# Tuning a helical minibinder against a YceI-like protein

The target was a lipid/polyisoprenoid-binding YceI-like domain-containing protein from Bacteroidota. Its site was a face of β-strands with neighbouring loops, offering a mixture of nonpolar patches, charged side chains and accessible backbone groups.

Target sequence: MQEQAKWVIDPSHTKVGFSVRHFGISETDGFFRNYTATVTSEKEDFSDLAVNVTVQIDSIDTNDAQRDAHLKADDFFNAEKFPEMKFESTKLETTSAENEYKIHGNLTIRDLTKPVVFDLEYAGTVPKDPFGNTKAGFFITGNINRQDFGLTFNVLLGTGNLAVSDKVKINIPVQLLKVA

Starting binder sequence: VEELERRMKELLERLSYLIQRFWALRMELSAAEGGEERERIRAQIREVQRQIKEAEEEWERTFAEWKAAQ

This is the structural model for those sequences.
Amino acid sequence: MQEQAKWVIDPSHTKVGFSVRHFGISETDGFFRNYTATVTSEKEDFSDLAVNVTVQIDSIDTNDAQRDAHLKADDFFNAEKFPEMKFESTKLETTSAENEYKIHGNLTIRDLTKPVVFDLEYAGTVPKDPFGNTKAGFFITGNINRQDFGLTFNVLLGTGNLAVSDKVKINIPVQLLKVA
Amino acid sequence: VEELERRMKELLERLSYLIQRFWALRMELSAAEGGEERERIRAQIREVQRQIKEAEEEWERTFAEWKAAQ
């Protein structure tokens, strides 16, 4: 029954991370601590990779409790009403560079779903030894325009409150463990 | 057989290290702004990628040798 290999995310080597620029402060970095994923691939080159990710918004961590609370509030993510962010892959596109792909999918933030494309790079695979799992490493990069998802609050006010860039950078190291 | 198994374990550890280095370099690249700095980081990434491929190939050869010795 092993026609399709299943992979799980290894949270110890995976970080669902992002960064955004502020005028007067270079960048704010953050990540989401809680997420689940279904990842399948039967081919050694991962060309049939299928990914579904659900991220818990309340797990956002920018290393600033006041900022995290604001990001979860109803004028931003509105985590009470929209507790989850979702990505469902639709296509893995090869490029001219070996090990570099475009991963297409539908990203849902709040009540809006938009097609997005991220760069996916395969780093390598650590084969299974008698005591461990096969591990595959990837790196995901891309950009999201937060205005496309209704994340339109532009200024964090008060001392040090600064305009927030529309562009959000995605930088995600990923380790997958082969199960099965 | 024990020698081959030790080499295979060493190669697995090296692969794990190199992939972590790849991730670190990709993070550095995402933060870098200057063209010269970015190109230096890209060159380091290309070298790590070559080392990963080389280690994967050596592991495969060592595994084939180990399997033949069974």

The binder had 70 residues, so any higher residue number belongs to the target, and lower-numbered target residues are marked as such. On the binder's first helix, L12 lay against the loop around P127, I19 and F22 covered A123, W23 sat by P173, and R26 paired with E121. From the second helix, Q49 and E56 supplied hydrogen bonds, while I52 and W59 added packing.

All structures and binding outcomes here were predictions drawn from modelled interfaces, with nothing measured. Each design was built on, and compared with, the best one so far, called the template.

## 1. L12S

For L12S, the predicted effect on binding was an increase. Leucine had rested against V126, P127 and D129, where a target strand runs into a loop. Serine gave up that packing and hydrogen-bonded to the backbone of P127, while binder L15 moved into contact with V126. A small polar group may have suited this partly polar loop better, with L15 taking over some nonpolar coverage. L12S was carried forward.

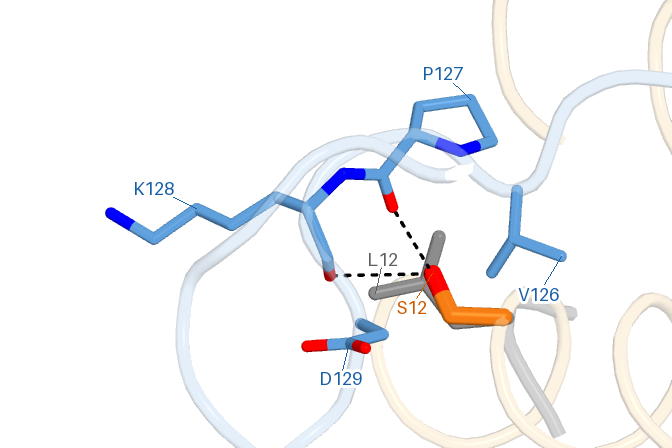
L12S beside target V126, P127, K128 and D129, with the old side chain in gray, the new one in orange and target residues in blue. Each close-up shows one of several predicted models, with close polar atoms joined by dashes; the text follows the consensus of the predictions, so the two can differ.

## 2. W23Y

W23Y left the design a weaker predicted binder. Tryptophan had touched target H13, F139, P173, V174 and Q175 and hydrogen-bonded to the F138 backbone. Tyrosine bonded to the backbones of both F138 and V174, and binder S30 gained a bond to N171, but contact with target H13 disappeared. The extra hydrogen bonds apparently could not replace the fit of the broader indole ring. The template kept W23.

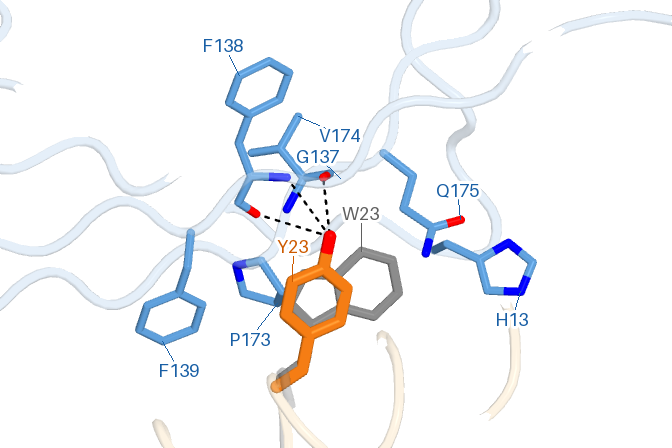
W23Y among target H13, F138, F139, P173, V174 and Q175.

## 3. S16E

Relative to the template, S16E was predicted to be highly detrimental to binding. This first-helix serine had only grazed V126 and K135. With glutamate, the binder could not be placed reliably on the target, so its contacts were unknown. A nearby lysine might seem to invite an acid, but there may have been too little room or water for a charged group. S16 stayed.

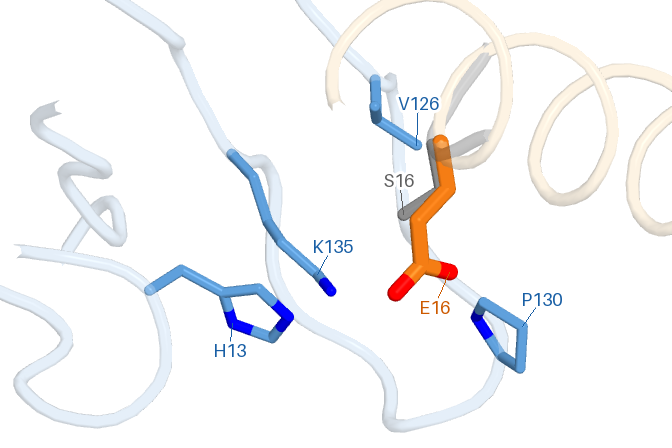
S16E, laid onto the template's pose, near target H13, V126, P130 and K135.

## 4. K9E and M27R

With K9E and M27R together, the modelled interaction was strongly disfavoured. Both lay on the first helix, where K9 had lacked a steady partner in this template and M27 had leaned on F139 and N171. No dependable arrangement of the complex emerged. Putting a charge where methionine had covered an aromatic ring was a plausible cause, but neither change was tested alone. Both were dropped.

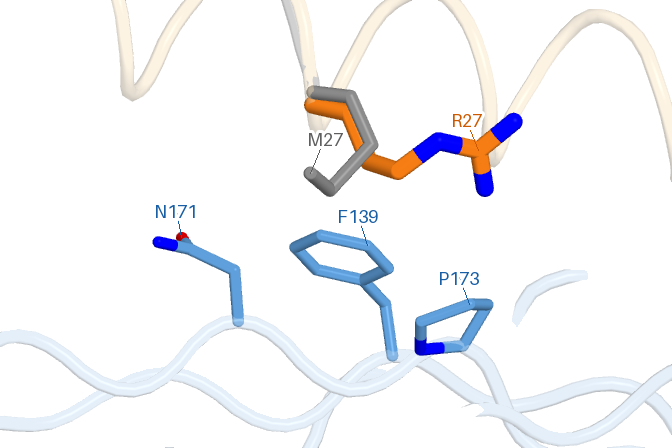
M27R, superimposed on the template's pose, with target F139, N171 and P173.

## 5. L15Y and F22W

After L15Y and F22W, the predicted affinity was much lower. On the first helix, L15 had contacted V126, and F22 had lain over E121 and A123. The variant's position on the target was uncertain. Both changes added bulk and could have held the helix away from the strands, although the blame could not be divided between them. The template was unchanged.

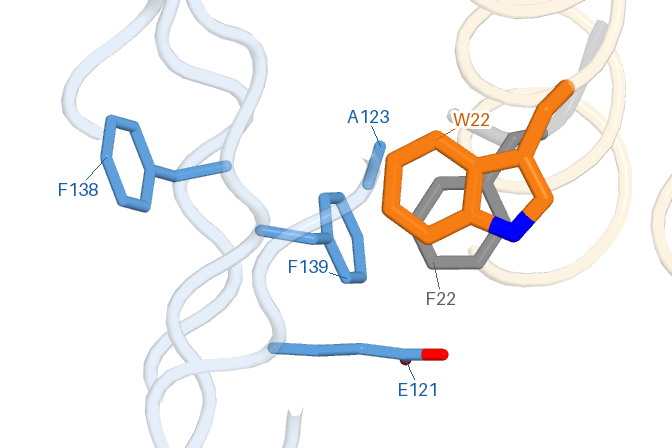
F22W beside target E121, A123, F138 and F139.

## 6. R26I

The computed effect of R26I on binding was a large decrease. Arginine had done two jobs, forming a salt bridge with E121 and lying against F139. The isoleucine variant gave no trustworthy model of the complex. Short, branched and uncharged, isoleucine cannot form that bridge, which suggested that nonpolar character alone was insufficient here. The change was discarded.

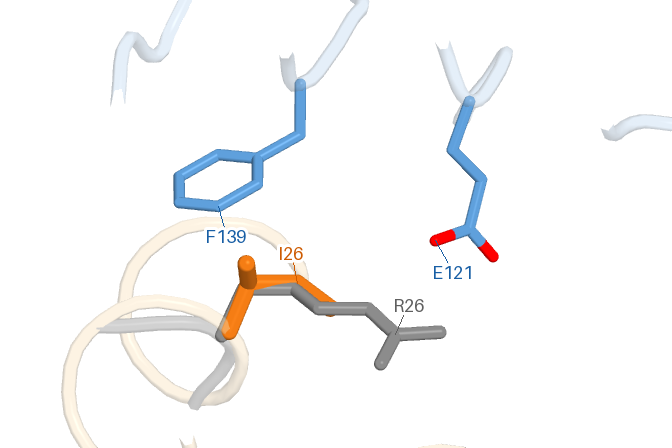
R26I, laid onto the template's pose, next to target E121 and F139.

## 7. S16D

S16D made the design a far weaker binder in the prediction. As with glutamate, serine's slight contact with V126 and K135 gave way to a complex too uncertain to interpret. Because the shorter acid fared badly too, length alone was an unlikely explanation. Negative charge, or any bulk beyond serine, may have been the difficulty. S16 again stayed.

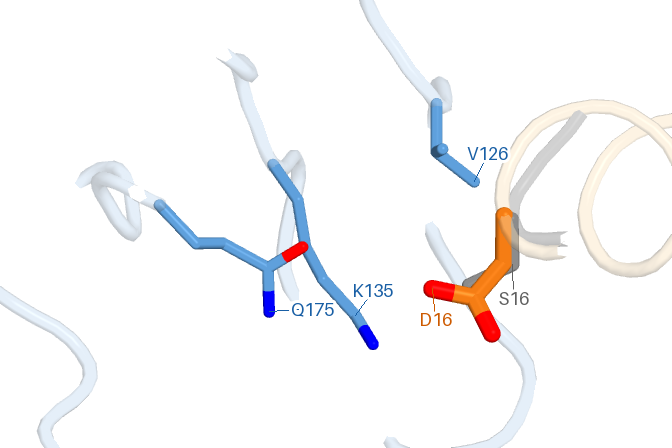
S16D, overlaid on the template's pose, near target V126, K135 and Q175.

## 8. Q20R

Compared with the template, Q20R was expected to harm binding severely. Glutamine, on the first helix, had only brushed target H13, yet the arginine variant had no reliable placement. That faint contact did not explain so large a loss, though arginine's length or charge might have mattered. The template retained Q20.

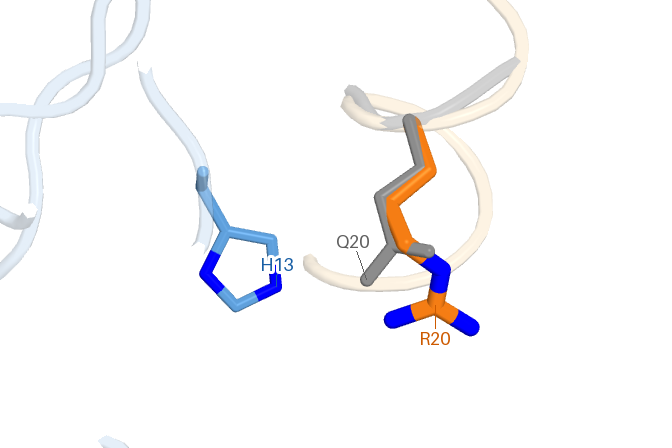
Q20R, laid onto the template's pose, beside target H13.

## 9. S12H

Under S12H, the predicted interaction with the target was disfavoured. Histidine lost serine's hydrogen bond to the P127 backbone and settled against V126 and G132. Elsewhere, binder E5 and M8 reached F131, and W59 bonded to D129. These additions did not yield a better design, perhaps because the larger ring altered how the loop met the helix. S12 was kept.

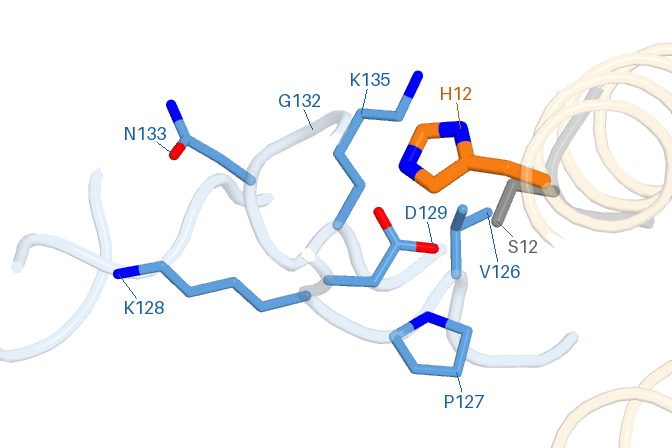
S12H with target V126, P127, D129, G132 and their neighbours.

## 10. E56Q

After E56Q, the computed affinity was higher. This second-helix position hydrogen-bonded to the T125 backbone both before and after. Binder K9 gained contact with F131, and F22 picked up F139 as W23 lost it. A neutral amide generally costs less to remove from water than a carboxylate, and it can donate as well as accept hydrogen bonds, which may have made it a better backbone partner. E56Q joined L12S in the template.

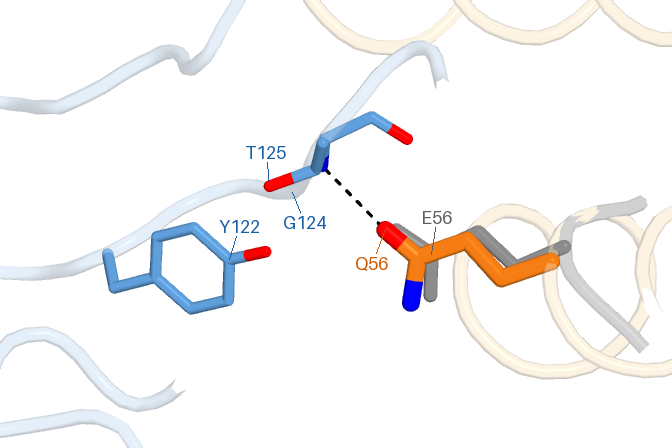
E56Q beside target Y122, G124 and T125.

## 11. E5L and S30Q

For E5L with S30Q, the predicted effect on binding was essentially none. Near the start of the first helix, position 5 exchanged contact with F131 for P130. At the far end, position 30 traded a backbone hydrogen bond to K169 for a bond to N171 and packing against T141. Binder W23 also regained F139. The exchanges may each have been even, or may have cancelled out. Neither change was adopted.

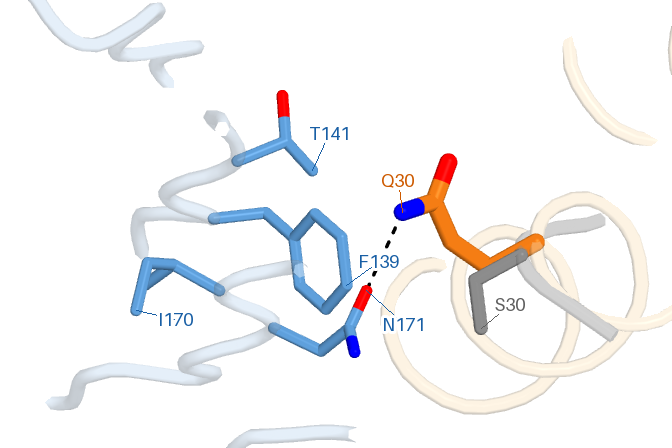
S30Q near target F139, T141, I170 and N171.

## 12. W23Y on the template containing Q56

W23Y left this template a much weaker predicted binder. Tyrosine again bonded to the F138 and V174 backbones and lost tryptophan's contact with target H13. Binder M8 and W66 now touched P130, but K9 parted from F131, F22 from F139, and I52 from A123. These wider losses may explain why the penalty was greater than in design 2. W23 remained.

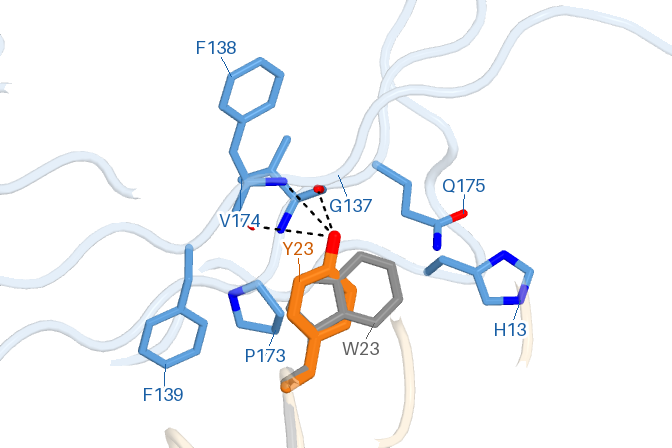
W23Y with target H13, G137, F138, F139, P173, V174 and Q175.

## 13. Q20M

Relative to the template, Q20M was predicted to be about neutral for binding. Methionine skimmed target H13 just as glutamine had, and the loss of binder K9's contact with F131 and I52's with A123 carried no evident cost. Position 20 therefore seemed not to need an amide, accepting a neutral side chain of similar size where it had not accepted arginine. The template kept Q20.

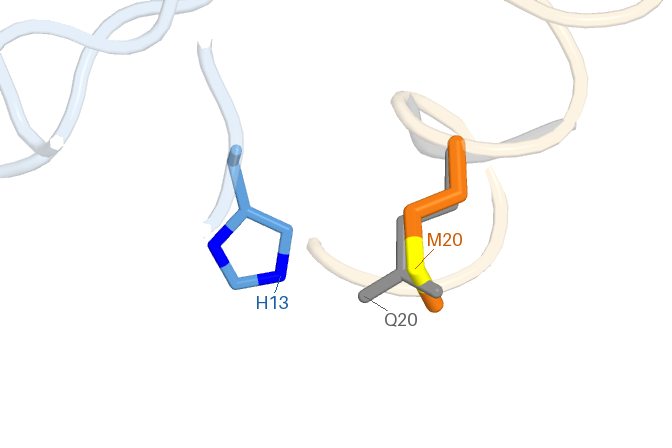
Q20M next to target H13.

## 14. W23F

With W23F, the modelled interaction was disfavoured. Phenylalanine nestled against G137, F138, F139, P173 and V174, but it could not hydrogen-bond to the F138 backbone and no longer reached target H13 or Q175. Binder Q20 gained a bond to Q175, while F22 lost F139 and I52 lost A123. Together with the tyrosine results, this suggested that the site preferred tryptophan's combination of breadth and a hydrogen-bond donor. The change was rejected.

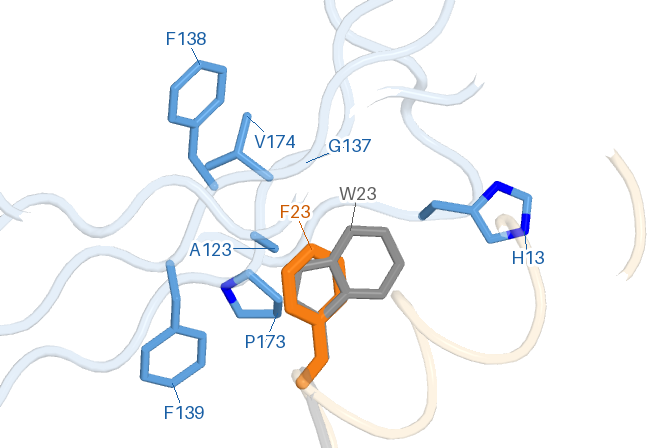
W23F among target H13, G137, F138, F139, P173 and V174.

## 15. S12A

After S12A, the predicted affinity was about the same. In this template, serine had hydrogen-bonded to D129, whereas alanine made only glancing contact with V126 and D129. Binder M8 gained P130 as K9 lost F131. The hydroxyl thus appeared dispensable. Since leucine and histidine had both fared worse than serine, small size was probably the better explanation for design 1. S12 stayed in the template.

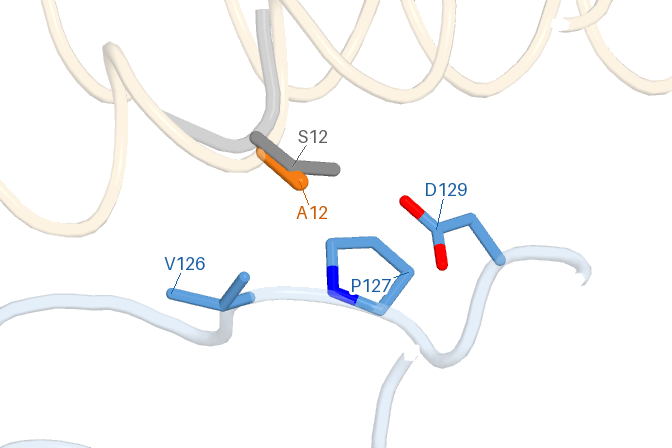
S12A beside target V126, P127 and D129.

## 16. R26K and A31K

The computed effect of R26K with A31K was an increase in binding. Lysine at position 26 preserved both the salt bridge to E121 and the contact with F139. At the end of the first helix, A31 had lacked a steady partner, whereas K31 formed salt bridges with target E27 and D29. Reaching this acidic patch was a plausible source of the gain, although neither change was isolated. Both were carried forward.

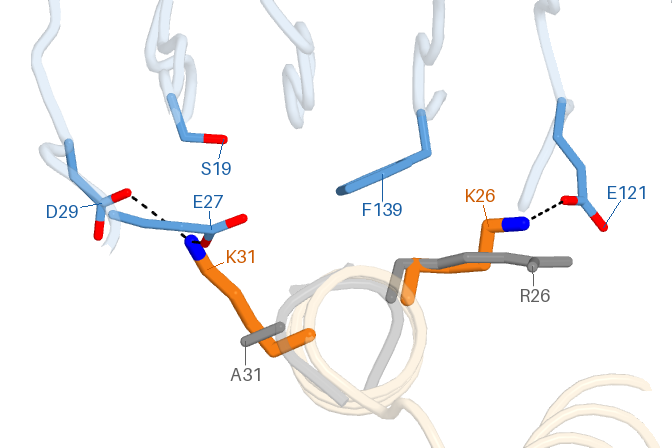
R26K and A31K with target S19, E27, D29, E121 and F139.

## What the predictions favoured

The best design overall was design 16, carrying L12S, R26K, A31K and E56Q. Its predicted binding was far better than that of the starting design, and its interface was modelled with confidence.

Final binder sequence: VEELERRMKELSERLSYLIQRFWALKMELSKAEGGEERERIRAQIREVQRQIKEAQEEWERTFAEWKAAQ

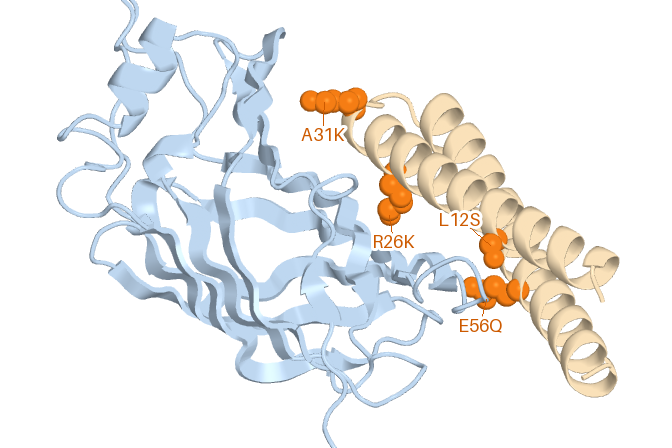
The whole final complex, with the target in pale blue, the binder in pale orange and side chains that differ from the start as orange spheres.

The predictions favoured a nonpolar stripe along the binder's first helix, with L15, I19, F22, W23 and M27 lying on the target's strands. Tryptophan at position 23, bonded to the F138 backbone, outperformed both smaller aromatics. I52 and W59 extended the packing from the second helix, though neither was varied.

Around that stripe, the models preferred a long, positive side chain at binder position 26, facing E121, and lysines at 26 and 31 together did best, the latter facing target E27 and D29. They also favoured a small residue, serine or alanine, at position 12 beside the loop, and glutamine over glutamate at position 56 against the T125 backbone. Binder Q49 and E33, never varied, added polar links to target E121 and R21 respectively.

The predictions argued against acids at binder position 16, arginine at 20, isoleucine at 26 and bulky residues at 12, as well as the pairs K9E with M27R and L15Y with F22W. Even positions that scarcely touched the target could be sensitive, and added contacts did not by themselves improve predicted binding.